Researcher: The target is a DUF2513 domain-containing protein, with this sequence: MVFQPNEDYNKMVMLYIRDNLTYRSSGKPIIIKPRHIWSCNKNCDYLLICLTVEYLCIKGLLIRQRNDVSPKATNIIGISEIGFEYIDLIENSSIWDKVKTGFSVDKFLSFINTGLSIAEIITKLSL

The starting minibinder is: MESFYERFVERLFRRFGNPAEFYRFIQRRARALRRSGSAGSSERRSLRRLLYYAQRYLLARAARQ

In silico complex, binder last:
């Protein structure tokens, strides 16, 4: 089976992690797992959540504890700087309507990799 | 470069002393600013960067232990 990224899953996963990251009093992160995301989104496909989490880690939007684990065993400990910029873009209501039409994580990353600012990306998407 | 946010995060952390309360404070303030709708884009961006640097500080601190 070939996994194909789903932008609604990408958004749901990133926003869940942004809202639920927390730390022990020692300063160690409290690990978020795909099953935790699924427990709050039971109408979603669990395997697709696992694959989405792995996809976002590989693309560099999420920080995982270890790289050599299966998708179901992913331990999420943070969000990268680029991951926070992605969240900003998808939470801008004037931008999100345009983003949903033809936007993807891969397109976002290609704009970032060419050196475009968020403002320049918005302009490109508006045309 | 990033030294302003790193120094600010260190100073703010010292006032809390509890990593969980420190991070949650920034997280709640960022959430409140998102909901207000009246906050400037500069303020929203600053809190978002602060949240990222707070995370970075705490992860680096945890790795040293």

Modeller: All structures and binding effects here are computed rather than measured, and may be mistaken.

Researcher: Does Y23D with A62M improve binding, or is it a liability?

Modeller: It's a serious predicted liability. Y23, in the binder's second helix, lies against the target's L21 and Y23, while A62, in the third helix, only grazes target loop residues G27, K28 and P29. The variant has no reliable placement. A small charged group may be a poor substitute for a ring on that greasy patch, but methionine could also be responsible.

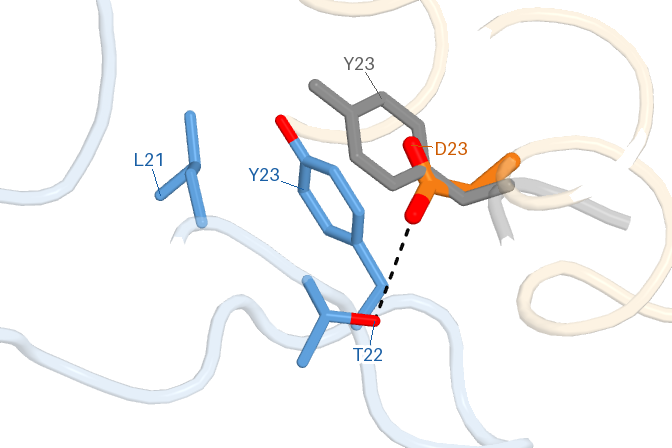
Y23D near target L21, T22 and Y23, with the old side chain gray, the new one orange and target residues blue. Here and below, any dashes link polar atoms that lie close in one sampled model; the text goes by what most predictions agree on, which may be fewer bonds.

Researcher: What's the binding verdict on Y23F, L58Q and L59M?

Modeller: Unfavorable: much weaker predicted binding, with no dependable docking. In the parent, meaning the best design so far, third-helix L58 and L59 rest on the target's Y23 and P29 respectively. Phenylalanine keeps a ring at binder position 23, so I suspect polar glutamine replacing L58, though nothing separates the swaps.

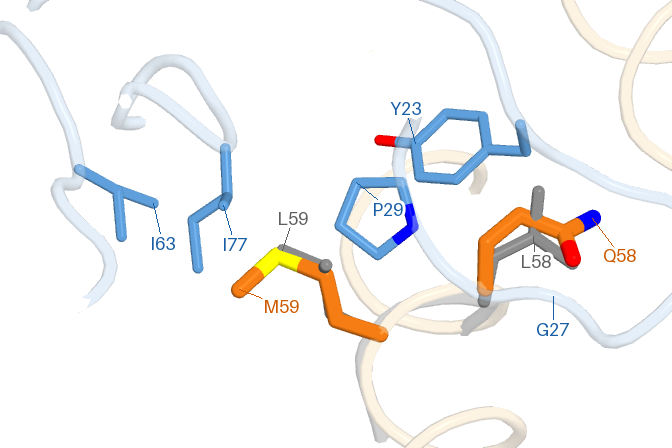
L59M and L58Q with target Y23, G27, P29, I63 and I77.

Researcher: Does the A20G, Q27I, R48L variant lose affinity for the target?

Modeller: Yes, predicted affinity is lost. In the binder's second helix, position 20 makes only glancing contact either way, but isoleucine cannot reproduce Q27's hydrogen bonds to the backbone of target R18 and L21. On the third helix, L48 touches target F84 and D88 but gives up arginine's salt bridge to D88. Binder R44 takes up that pairing and R34 reaches target E91, apparently without making up the loss.

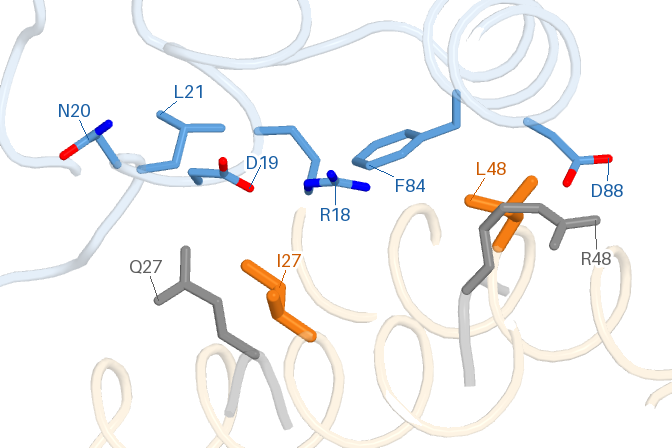
R48L and Q27I with target R18, L21, F84 and D88.

Researcher: Do P19I, Q55R and L59K help binding or hurt it?

Modeller: They are predicted to hurt badly, leaving the binder's position uncertain. The parent's second-helix P19 meets target S25 and G27. Its third-helix Q55 lies on target G78 and I79, hydrogen bonding to the I79 backbone. Long, positive side chains at 55 and 59 may suit this largely nonpolar surface poorly.

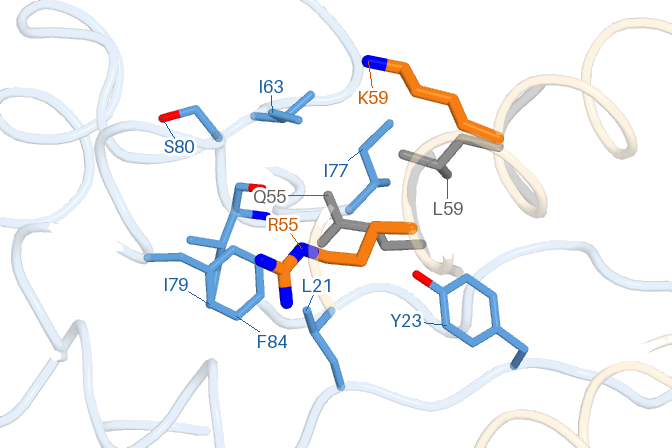
Q55R and L59K, laid onto the parent's pose, near target Y23, I77, I79 and F84.

Researcher: What's the verdict on R49W, L59I and A62K?

Modeller: Strongly unfavorable in the prediction, with no settled binding arrangement. All sit in the binder's third helix. R49 only brushes target E81, but tryptophan removes a charge that complements it. Isoleucine changes the shape presented to target P29, and lysine might be repelled by target K28. Any of these could matter.

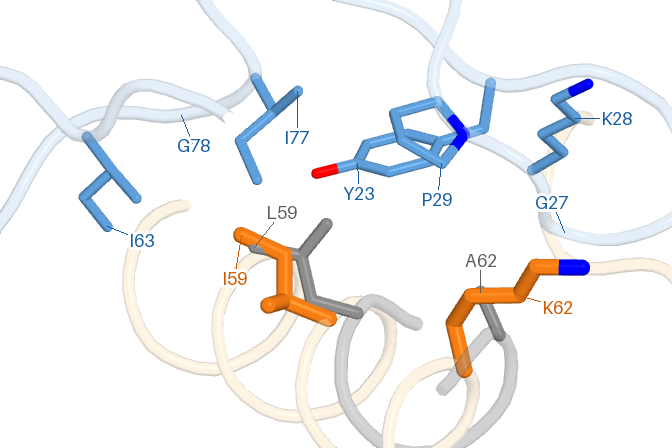
L59I and A62K with target G27, K28, P29 and I77.

Researcher: Is affinity lost with Y23W, Y52F and A62Y?

Modeller: No, it gains predicted affinity and becomes the parent. Binder W23 keeps the contacts with target L21 and Y23, adds T22, and hydrogen bonds to the L21 backbone, which binder Q27 stops doing. Third-helix F52 covers target S80, E81 and F84 just as tyrosine does. Y62 lies against target G27, K28 and P29, which alanine hardly reaches. Fuller coverage of the loop by larger rings is a plausible shared explanation.

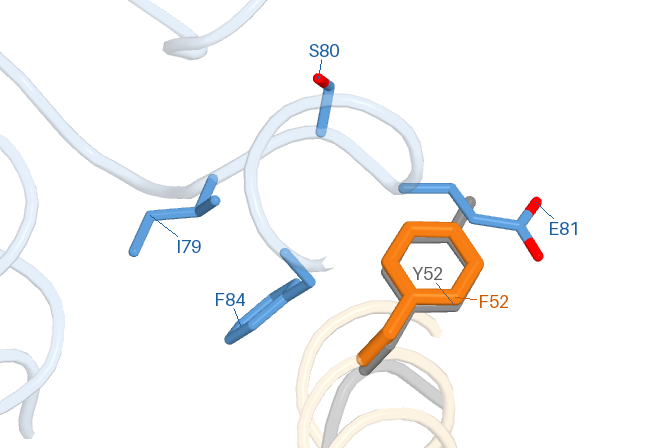
Y52F with target I79, S80, E81 and F84.

Researcher: Are R45K and A60E an improvement or a liability?

Modeller: They improve predicted binding, and both carry forward. Neither third-helix position holds a lasting target contact before or after. Binder R44 gains a salt bridge to target D88, so the effect may be indirect, but the contacts don't show how the swaps cause it.

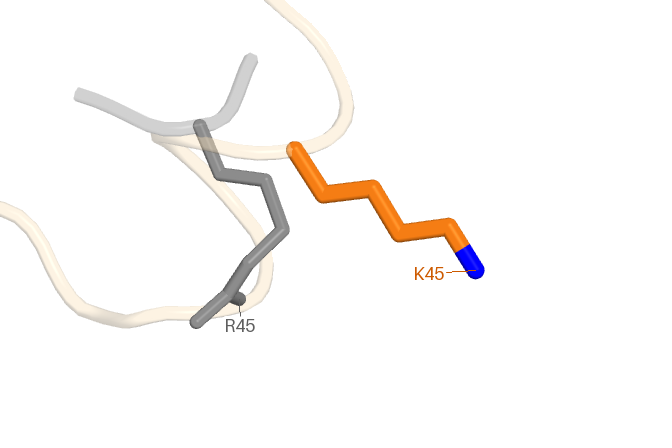
R45K, with no target residue close enough to be drawn.

Researcher: How does binding fare with N18D, F52Y and Y53H?

Modeller: Indifferent: no real predicted change, so the parent stays. Binder loop residue 18 keeps touching target S25 and, as aspartate, adds a hydrogen bond to it. Y52 retains phenylalanine's contacts, third-helix position 53 stays off the interface, and binder L59 picks up target I77. Position 52 seems to accept either ring.

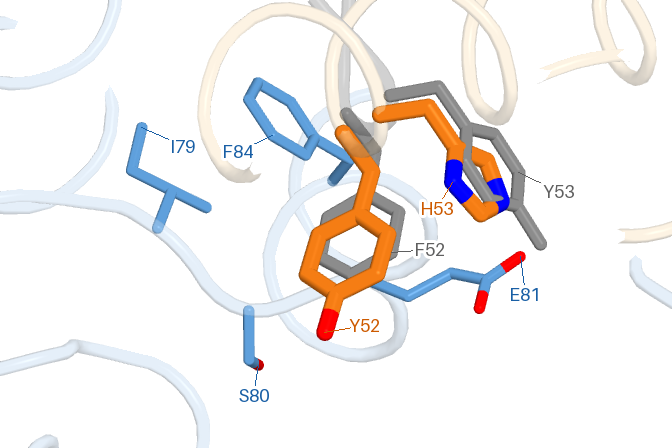
F52Y and Y53H with target I79, S80, E81 and F84.

Researcher: Does the R34Q, F52H, L58F variant lose affinity?

Modeller: Yes, predicted affinity falls sharply, and no convincing complex forms. The parent's second-helix R34 touches target R18 despite their like charges, and glutamine would relieve that repulsion. Any benefit may be outweighed by a smaller, more polar ring facing target F84, or a bulkier one against target Y23.

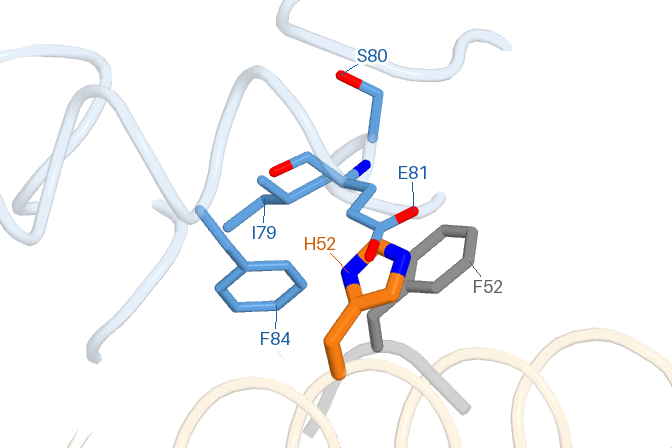
F52H, laid onto the parent's pose, near target S80, E81 and F84.

Researcher: Do R48F, F52Y and Y62M strengthen binding or weaken it?

Modeller: They weaken it greatly in the prediction. Binder R48 lies along target F84, E85 and D88, pairing with D88's charge, whereas phenylalanine merely touches D88. M62 keeps target K28 but loses G27 and P29. Since Y52 preserves its contacts and appears in the neutral step, the other swaps are likelier causes.

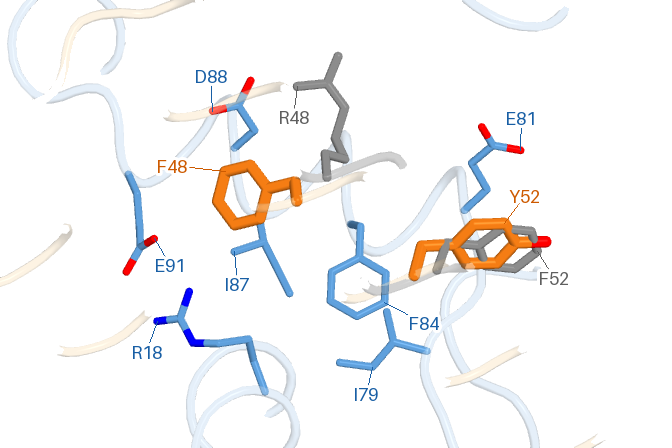
F52Y and R48F with target E81, F84, D88 and E91.

Researcher: What's the binding verdict on R34D, L58W and Y62E?

Modeller: Unfavorable: far weaker computed binding and no trustworthy placement. Aspartate could in principle attract target R18, and glutamate target K28. However, the binder loses its ring over target P29, and tryptophan may crowd target Y23. Complementary charges alone don't appear sufficient.

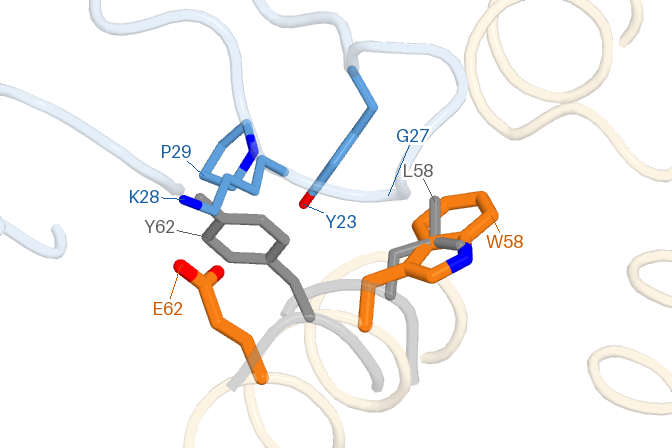
L58W and Y62E with target Y23, G27, K28 and P29.

Researcher: Does W23Y with R61L cost affinity?

Modeller: Yes, predicted affinity drops. Tyrosine keeps only the contact with target Y23, losing tryptophan's packing on L21 and T22 and its backbone hydrogen bond. Third-helix L61 sits closer against target S26 than arginine does. Binder R24 and Q27 gain hydrogen bonds to the loop, but P19 loses its contacts and R44 its salt bridge. This supports tryptophan at 23 without isolating it.

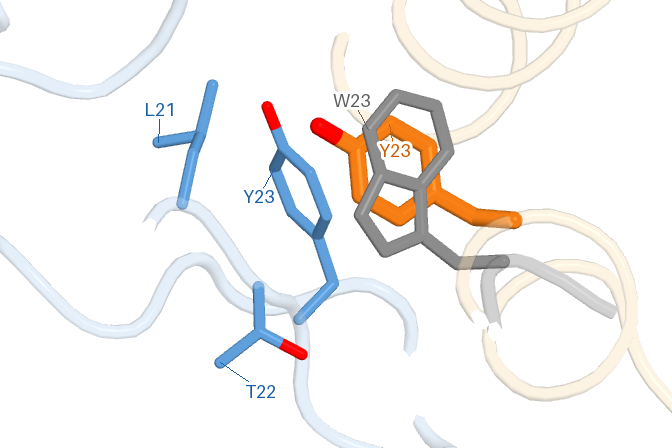
W23Y with target L21, T22 and Y23.

Researcher: Do N18Q, W23V and Y62D improve binding, or are they a liability?

Modeller: They're a major predicted liability, and the docking becomes unreliable. Glutamine lengthens the binder side chain beside target S25, while valine and aspartate remove the large rings covering the target's L21-to-P29 loop. That lost surface seems the likeliest cause.

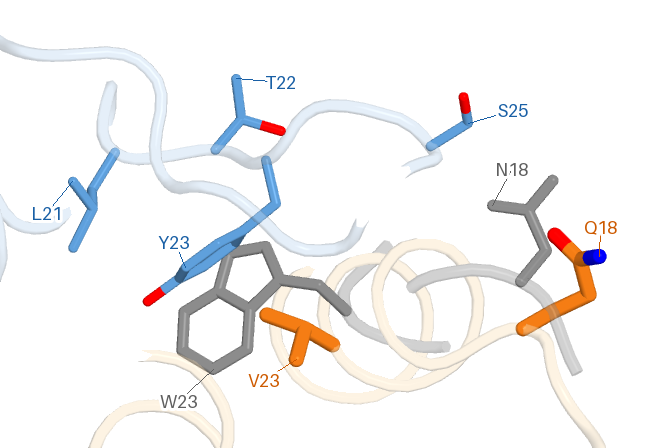
W23V and N18Q with target L21, T22, Y23 and S25.

Researcher: And the verdict on R34S, R48Y and R49P?

Modeller: Unfavorable: much weaker predicted binding. Binder S34 loses touch with target R18. Y48 keeps arginine's packing but cannot form the D88 salt bridge, and P49 drops the parent's salt bridge to target E81. Proline may also distort the helix. Binder A63 gains target P29, but contacts from N18 to target S25, Q27 to R18 and Y62 to K28 disappear.

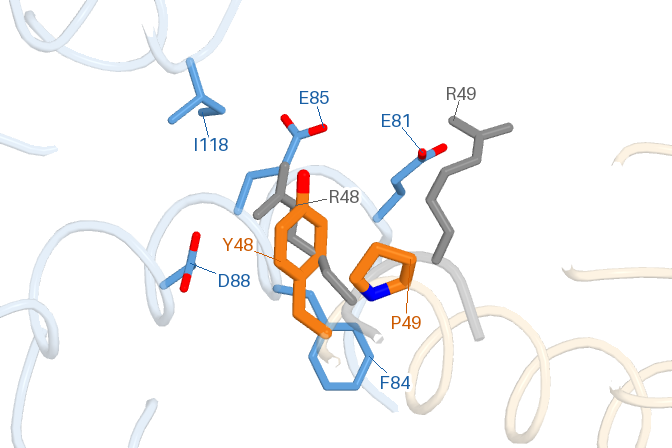
R48Y and R49P with target E81, F84, E85 and D88.

Researcher: Does the S41P, L51V, R56M variant lose affinity?

Modeller: No, it gains predicted affinity and becomes the parent. P41, early in the binder's third helix where proline is more easily accommodated, stays off the target, as serine does. V51 keeps leucine's contact with target F84, and M56 skims target I63, where arginine has no steady contact. Binder L59 gains target I77, while Q27 loses its hydrogen bond to target R18. These modest shifts don't clearly explain the gain.

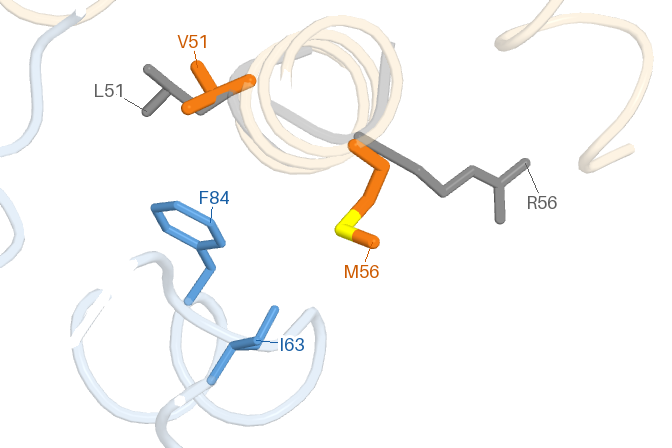
L51V and R56M with target I63 and F84.

Researcher: Do R34L, R44I and F52L help binding or hurt it?

Modeller: They hurt it severely in the prediction, and the binder finds no reliable position. Leucine removes the like charge beside target R18, but isoleucine cannot keep R44's salt bridge to target D88, and L52 offers F84 no aromatic partner. Either loss could contribute.

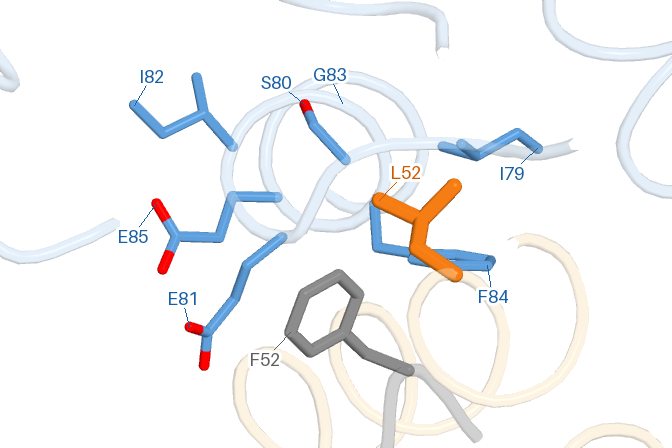
F52L, laid onto the parent's pose, near target S80, E81 and F84.

Researcher: Which design is best overall?

Modeller: The one combining Y23W, Y52F, A62Y, R45K, A60E, S41P, L51V and R56M. Its interface is confidently modelled, and its predicted binding is far better than the starting design's. Its sequence is: MESFYERFVERLFRRFGNPAEFWRFIQRRARALRRSGSAGPSERKSLRRLVFYAQMYLLERYARQ

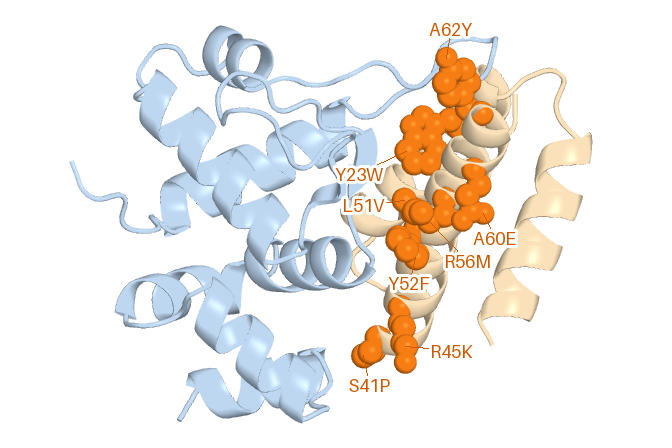
The final complex, with the target pale blue, the binder pale orange and side chains that differ from the start as orange spheres.

Researcher: What does this target want from a binder?

Modeller: The predictions favor large aromatics on the target's loop: binder W23 against L21, T22 and Y23, and Y62 across G27, K28 and P29. They favor leucines at binder 58 and 59, facing target Y23, P29 and I77, and Q55 hydrogen bonding to the target's I79 backbone. Target F84 suits phenylalanine or tyrosine at binder 52, with valine or leucine at 51. Binder arginines at 44 and 48 complement target D88, and R49 pairs with E81.

Variants that shrink the loop-facing rings, put polar groups at 58 or 59, or remove those salt bridges are predicted to bind worse. So is every variant replacing binder R34, despite its like-charged neighbor. Because swaps always come in groups, these preferences remain inferences about individual positions.